# Designing a minibinder for an Rrf2 family regulator

The target is an Rrf2 family transcriptional regulator from Candidatus Bipolaricaulota.

Target sequence: MRFSLSSKYAILTLVRLAAAGGGPVTVRDLAADGSIPEPYLAKLVPPLVRAEILSSTRGRGGGIALARPADTISLAEIIRVTEGNAALQECPFDPDPCPGKADCPLSSVWDPLRERVVRFLEQTTLDSLAARVKASAGDASPHLTTETAEAKAVTDDG

Starting binder sequence: GKEKKKKKKKELKRRANYLYKRVKKKKNGEDDDDFDDFNDEIMAAFFLLEAYRVLYGDDDVDENEVYSDVLFALFNDEDVDDIFEDLFKLL

This is the structural model for those sequences.
């Protein structure tokens, strides 16, 4: 399993596009809104169009829009586009050197977790993440994670 | 059973700490390598969340909601150290 900056930038940009109503917008405006270098986003767009996550219209008044409703586009689908179809099955650790799967001491810990993480990524859509952007009112502080951890620390003594 | 869950939790926490230290080392070095920091952050978070789940099970917490919260925070948070400090305190 691999989460490169390509995956981060694609997911963040697509979530923001969904939160803004799905487009159309220019690649320039989309890159500026997501704090991503425009050349980098421009490289991500063609494979996302081929995968029918984005649509692209050329010419004046054109731009990039979601090709499908945001509730039909999963994080797993986006990651397969940005990292390749086998990415969710790849080793996330990139050990140097790799001892091979049979000799890896982490496989008993990782293999069950990978299936749970893959299920989460398959069940989580752009729509559900876009709702979080709208609820946070734009700015970017991770209040929810901080508050969630703080609340659990107070009430959770498990 | 219970001893197996405690052993699994300890291993997950140890692995999360290794990845988190790798993230910290890279921040202190050089870095606009775009690559290993984010993967190691996400993997460390998933290991900590799984360790938490093994301890508590599924008692009234929507695990996908918690995963979404942490993932979204890591995508947008400039202070990743506070997120991980809080996650480690839960264990």

All structures and binding changes described here are computed predictions, not experimental observations.

## Nonpolar positions on the three helices

Binder Val70, in helix 3, only grazes target Thr145. Should I expect Val70 to Asn to leave binding intact, or change it?

Change it, much for the worse: the candidate has no reliable predicted placement on the target. So slight a contact does not explain this, though a polar side chain here may disturb the binder's own packing. The starting design remains the parent sequence.

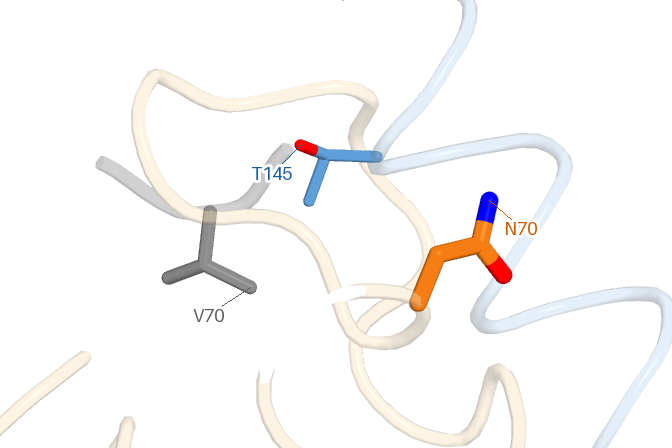
Val70 to Asn near target Thr145, with the old side chain in gray, the new one in orange and target residues in blue. Dashes in these pictures mark polar contacts in a single prediction; the text goes by what most predictions agree on, which may be fewer bonds.

Binder Leu19, in helix 1, rests against target Phe93. Does Leu19 to Phe help or hurt?

It is predicted to help, and this candidate becomes the parent sequence. Phe19 reaches target Pro92 as well as Phe93, probably because a broad ring covers more of that loop. Elsewhere, three hydrogen bonds disappear, while binder Phe46 gains contact with target Leu113, and binder Phe75 with target Lys8.

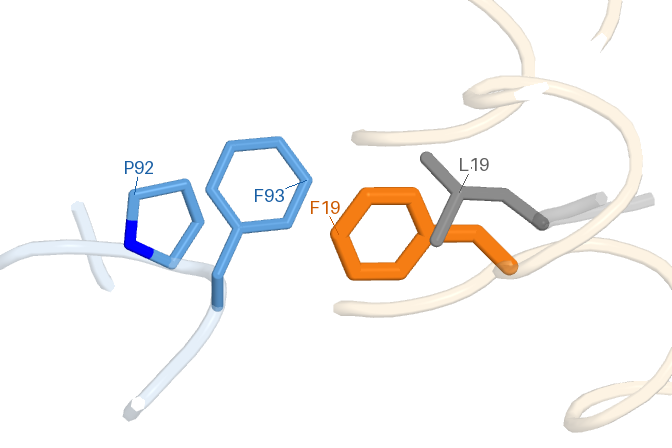
Leu19 to Phe beside target Pro92 and Phe93.

Binder Phe46, in helix 2, sits against target Phe3, Leu113 and Val117. In which direction does Phe46 to Tyr push binding?

Steeply downward, in the prediction. Tyr46 touches the same three residues, although binder Glu65 loses its salt bridge to target Arg132. The likely cost is placing a hydroxyl among nonpolar side chains that cannot hydrogen-bond with it.

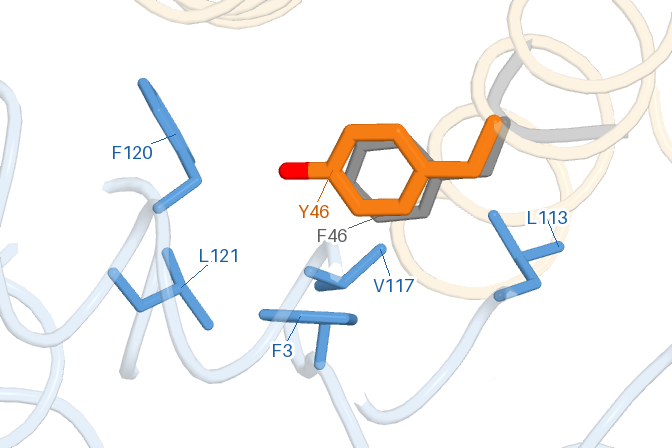
Phe46 to Tyr among target Phe3, Leu113, Val117, Phe120 and Leu121.

One turn away, binder Ile42 also touches target Phe3. Does Ile42 to Leu improve binding?

No, it is predicted to be roughly neutral, and Ile42 stays. Leucine keeps the contact, suggesting that either arrangement of this much nonpolar bulk suits the target's ring.

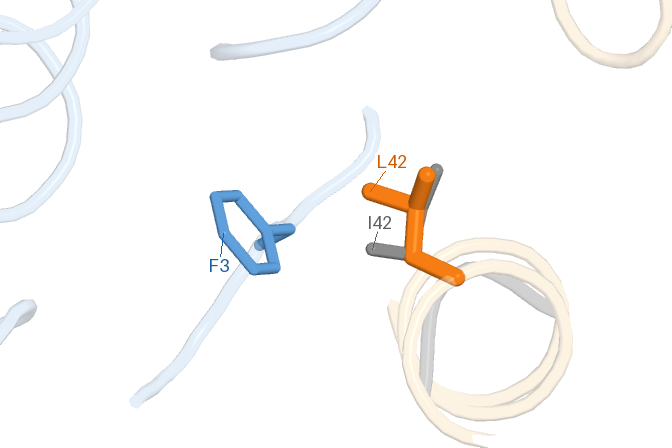
Ile42 to Leu next to target Phe3.

## Charges facing target Arg116 and Lys8

Binder Glu50, in helix 2, lies against target Leu113 and forms a salt bridge with target Arg116. Would one anticipate the Glu50 to Lys candidate to bind less well than the parent sequence?

Yes, far weaker binding is predicted. Lys50 still touches Leu113, but the salt bridge is gone, and Arg116 trades its contact with binder Arg53 for a hydrogen bond to binder Asn64. Replacing an attractive charge with a repulsive one probably accounts for the loss.

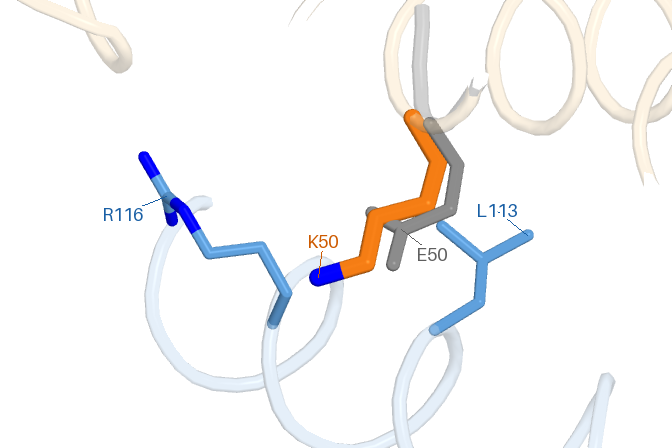
Glu50 to Lys with target Leu113 and Arg116.

Binder Asp77, in the loop after helix 3, makes a salt bridge with target Lys8. Should I expect Asp77 to Trp to preserve binding, or change it?

Change it, for the worse, according to the prediction. Trp77 finds no lasting partner on the target, so the mutation seems to give up a charge pair without putting the large ring to use.

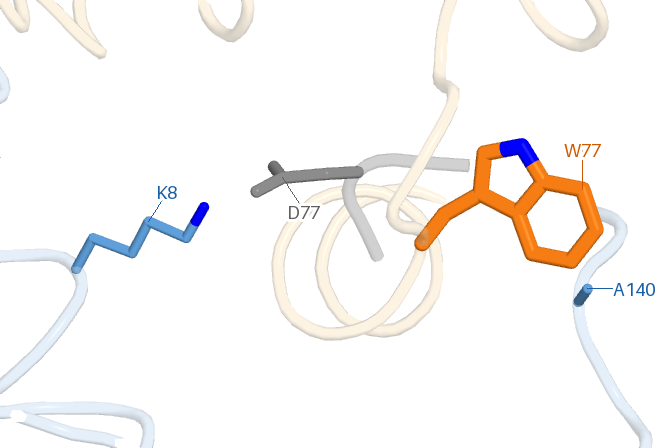
Asp77 to Trp with target Lys8 and Ala140.

Binder Glu50 and Glu63, the latter in helix 3, both pair with target Arg116, and Glu50 also touches target Leu113. Does combining Glu50 to Asn with Glu63 to Lys help or hurt?

It hurts predicted binding badly. Asn50 retains only the Leu113 contact, and Lys63 makes no steady contact. Binder Asp58 picks up a salt bridge to Arg116, apparently too little to replace the two lost. Neither mutation's share can be separated out.

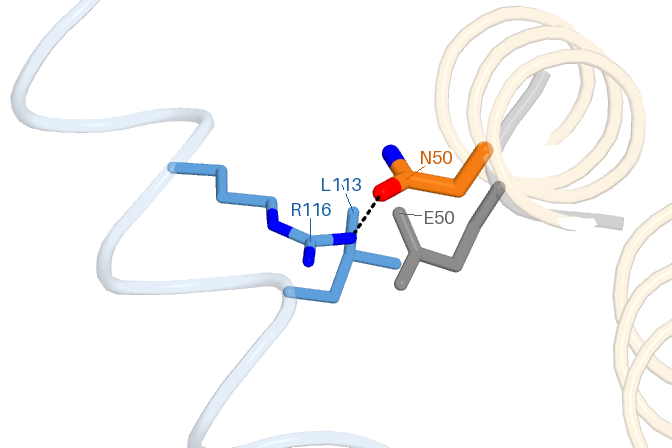
Glu50 to Asn beside target Leu113 and Arg116.

## Aromatic side chains and their surroundings

Binder Phe19 covers target Pro92 and Phe93, while binder Phe47, in helix 2, meets target Phe93, Trp110 and Leu113. In which direction do Phe19 to Gly and Phe47 to Ala together push binding?

Sharply downward, with no dependable bound arrangement predicted. Removing both rings probably leaves a large nonpolar patch uncovered, and glycine may also loosen helix 1. Either mutation or both could be responsible.

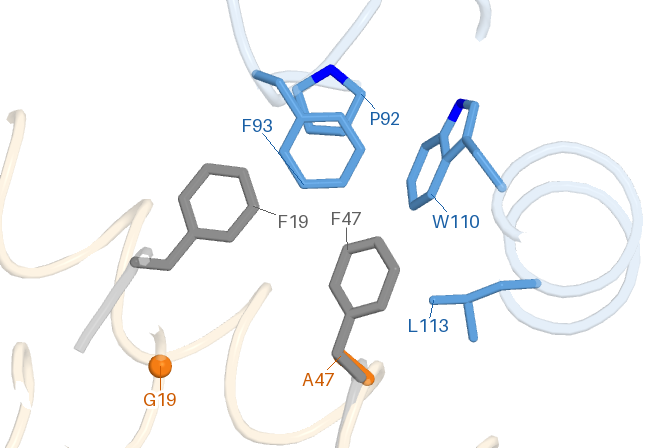
Phe19 to Gly and Phe47 to Ala with target Pro92, Phe93, Trp110 and Leu113.

The binder's own Lys8, in helix 1, just brushes target Ser108, and its Phe46 contacts target Phe3, Leu113 and Val117. Does Lys8 to Tyr plus Phe46 to Ile improve binding?

No, it makes predicted binding worse. Tyr8 reaches target Val109, but Ile46 holds only Leu113 and Val117, and helix 3 loses contacts with target Gln123 and Arg132. Isoleucine may be too short to reach Phe3, though the pair does not isolate that effect.

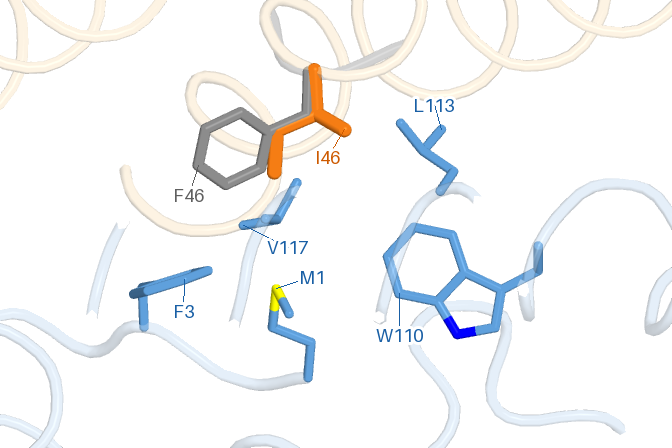
Phe46 to Ile among target Met1, Phe3, Trp110, Leu113 and Val117.

Binder Phe46 therefore stays against target Phe3, Leu113 and Val117. Would one anticipate Phe46 to Glu to weaken binding relative to the parent sequence?

Yes, much weaker binding is expected, and the candidate cannot be placed on the target with confidence. Burying a carboxylate in this greasy site would probably strip away its water without supplying a compensating partner.

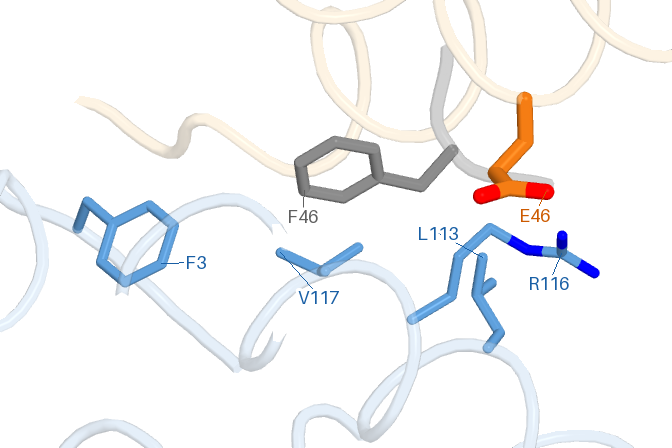
Phe46 to Glu with target Phe3, Leu113, Arg116 and Val117.

Binder Leu71, in helix 3, leans on target Phe120, near the three residues that binder Phe46 touches. Should I expect Phe46 to Ile with Leu71 to Gly to leave binding intact, or change it?

Expect a change for the worse. Ile46 again misses target Phe3, and Gly71 has no stable contact. Several other interactions go too, including that of binder Met43 with target Met1. Reduced nonpolar coverage is a plausible cause, but neither mutation is tested alone.

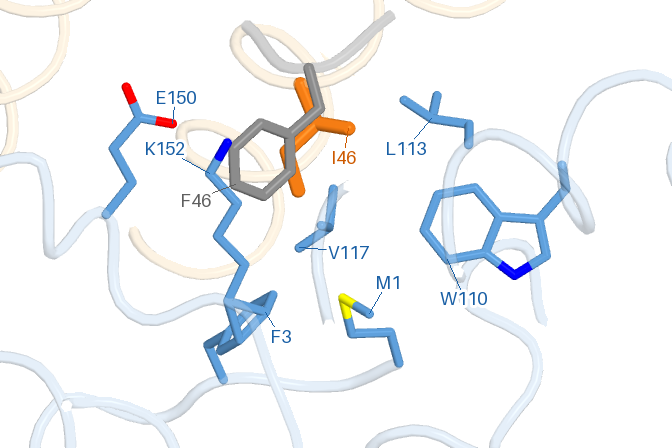
Phe46 to Ile with target residues including Met1, Phe3, Trp110, Leu113 and Val117.

Binder Phe19 spans target Pro92 and Phe93, whereas binder Asp36, in the loop before helix 2, has no regular partner. Does Phe19 to Leu together with Asp36 to Glu help or hurt?

It hurts, by a large predicted margin. Leu19 touches only Phe93, Glu36 remains unengaged, and binder Phe46 loses target Leu113. Undoing the earlier gain at position 19 probably contributes, but Glu36 may share in a drop this large.

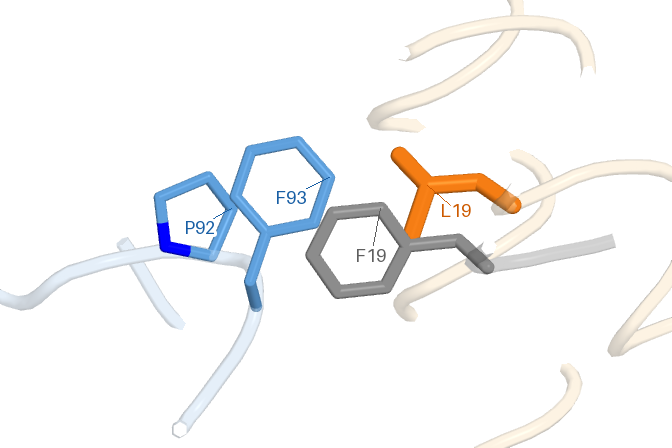
Phe19 to Leu beside target Pro92 and Phe93.

Binder Phe75, in helix 3, lies across target Lys8, Ile11 and Leu12. In which direction does Phe75 to Leu push binding?

Upward, in the prediction, and Leu75 joins Phe19 in the parent sequence. It touches the same three residues, while binder Met43 loses target Met1, so the contacts do not explain the gain. A smaller, more flexible side chain may fit this helical surface more easily.

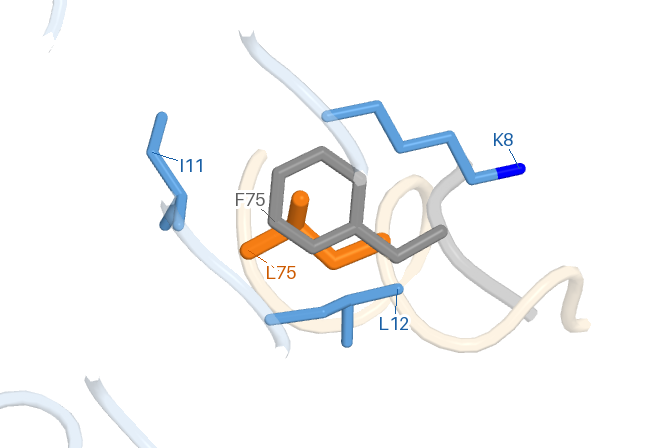
Phe75 to Leu against target Lys8, Ile11 and Leu12.

## Around target Arg116 and Arg132

Binder Glu50 still touches target Leu113 and pairs with target Arg116. Does Glu50 to Leu improve binding?

No, it makes modelled binding far worse. Leu50 touches both residues but cannot form a salt bridge. Nearby packing also shifts: binder Phe46 exchanges target Phe3 for Phe120, and binder Phe47 loses target Trp110. Lysine, asparagine and leucine all keep the Leu113 contact, which points to negative charge as the missing ingredient.

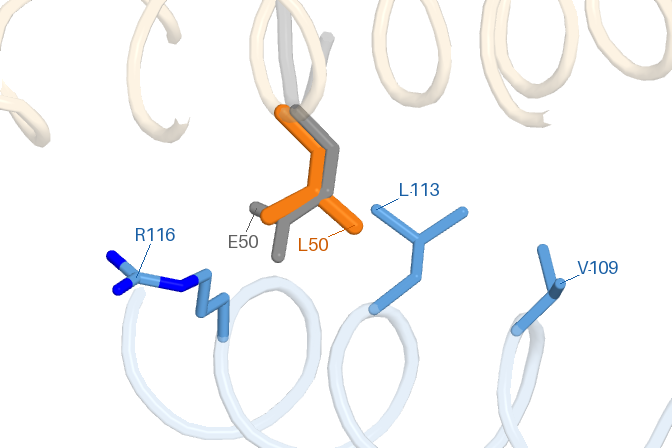
Glu50 to Leu with target Val109, Leu113 and Arg116.

Binder Glu65, in helix 3, holds target Arg132 through a salt bridge and a backbone hydrogen bond. Would one anticipate the Glu65 to Ser candidate to bind less well than the parent sequence?

No, comparable binding is predicted, and Glu65 stays. Ser65 keeps the backbone bond and loses the salt bridge. That bridge seems dispensable, perhaps because binder Asp69 can also pair with Arg132.

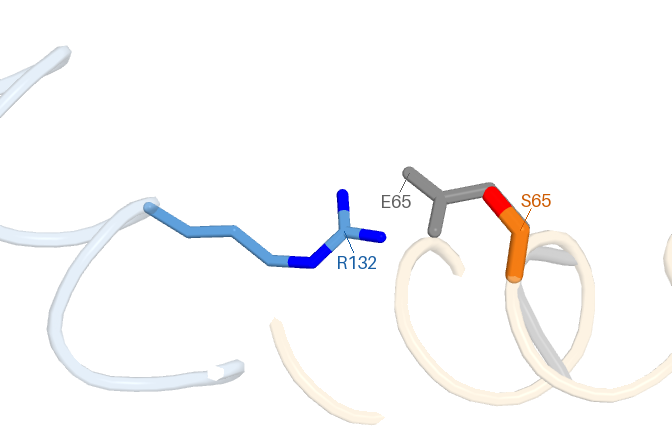
Glu65 to Ser next to target Arg132.

Binder Asp40, in helix 2, has no persistent target contact, while binder Glu63 forms a salt bridge with target Arg116. Should I expect Asp40 to Tyr with Glu63 to Leu to leave binding intact, or change it?

Change it, for the better, in the prediction, and both mutations are kept. Leu63 rests against Arg116, Tyr40 finds no steady partner, and binder Asn39 loses a backbone-to-backbone hydrogen bond with target Phe3. Leucine may cover the arginine's hydrocarbon stem while binder Glu50 satisfies its charge, but an indirect contribution from Tyr40 cannot be excluded.

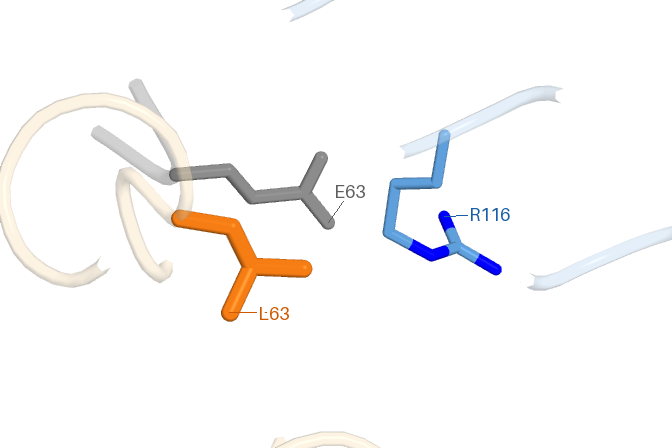
Glu63 to Leu beside target Arg116.

## The interface as a whole

The best design carries Leu19 to Phe, Asp40 to Tyr, Glu63 to Leu and Phe75 to Leu. Its interface is modelled with confidence, and it is predicted to bind far better than the starting design.

Final binder sequence: GKEKKKKKKKELKRRANYFYKRVKKKKNGEDDDDFDDFNYEIMAAFFLLEAYRVLYGDDDVDLNEVYSDVLFALLNDEDVDDIFEDLFKLL

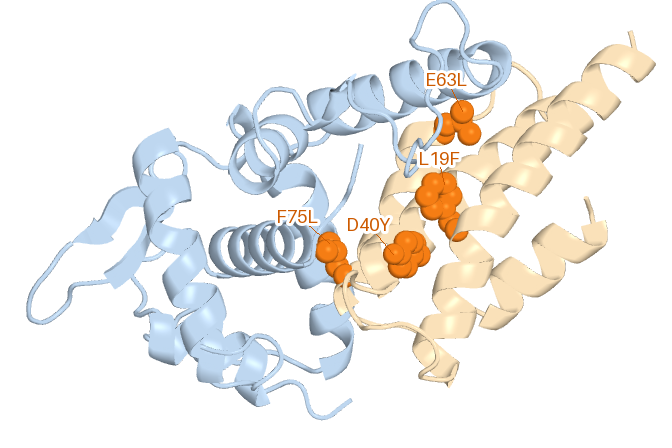
The final complex, with the target in pale blue, the binder in pale orange and the mutated side chains as orange spheres.

The predictions favor an aromatic center: binder Phe19 over target Pro92 and Phe93, binder Phe46 against target Phe3, Leu113 and Val117, and binder Phe47, tested only in a pair, against target Phe93, Trp110 and Leu113. Aliphatic side chains suit the flanks. Binder position 42 accepts isoleucine or leucine, position 75 prefers leucine to phenylalanine, and Leu71 covers target Phe120.

The salt bridges appear unequal in value. The predictions favor keeping binder Glu50 opposite target Arg116 and binder Asp77 opposite target Lys8. Binder position 65 can do without its charge, and position 63 does well as leucine, at least alongside Tyr40.

They disfavor a hydroxyl or acid at binder position 46, a neutral or positive residue at 50, tryptophan at 77, and combinations that shrink the central rings. They also disfavor asparagine in place of binder Val70, even though that valine hardly meets the target.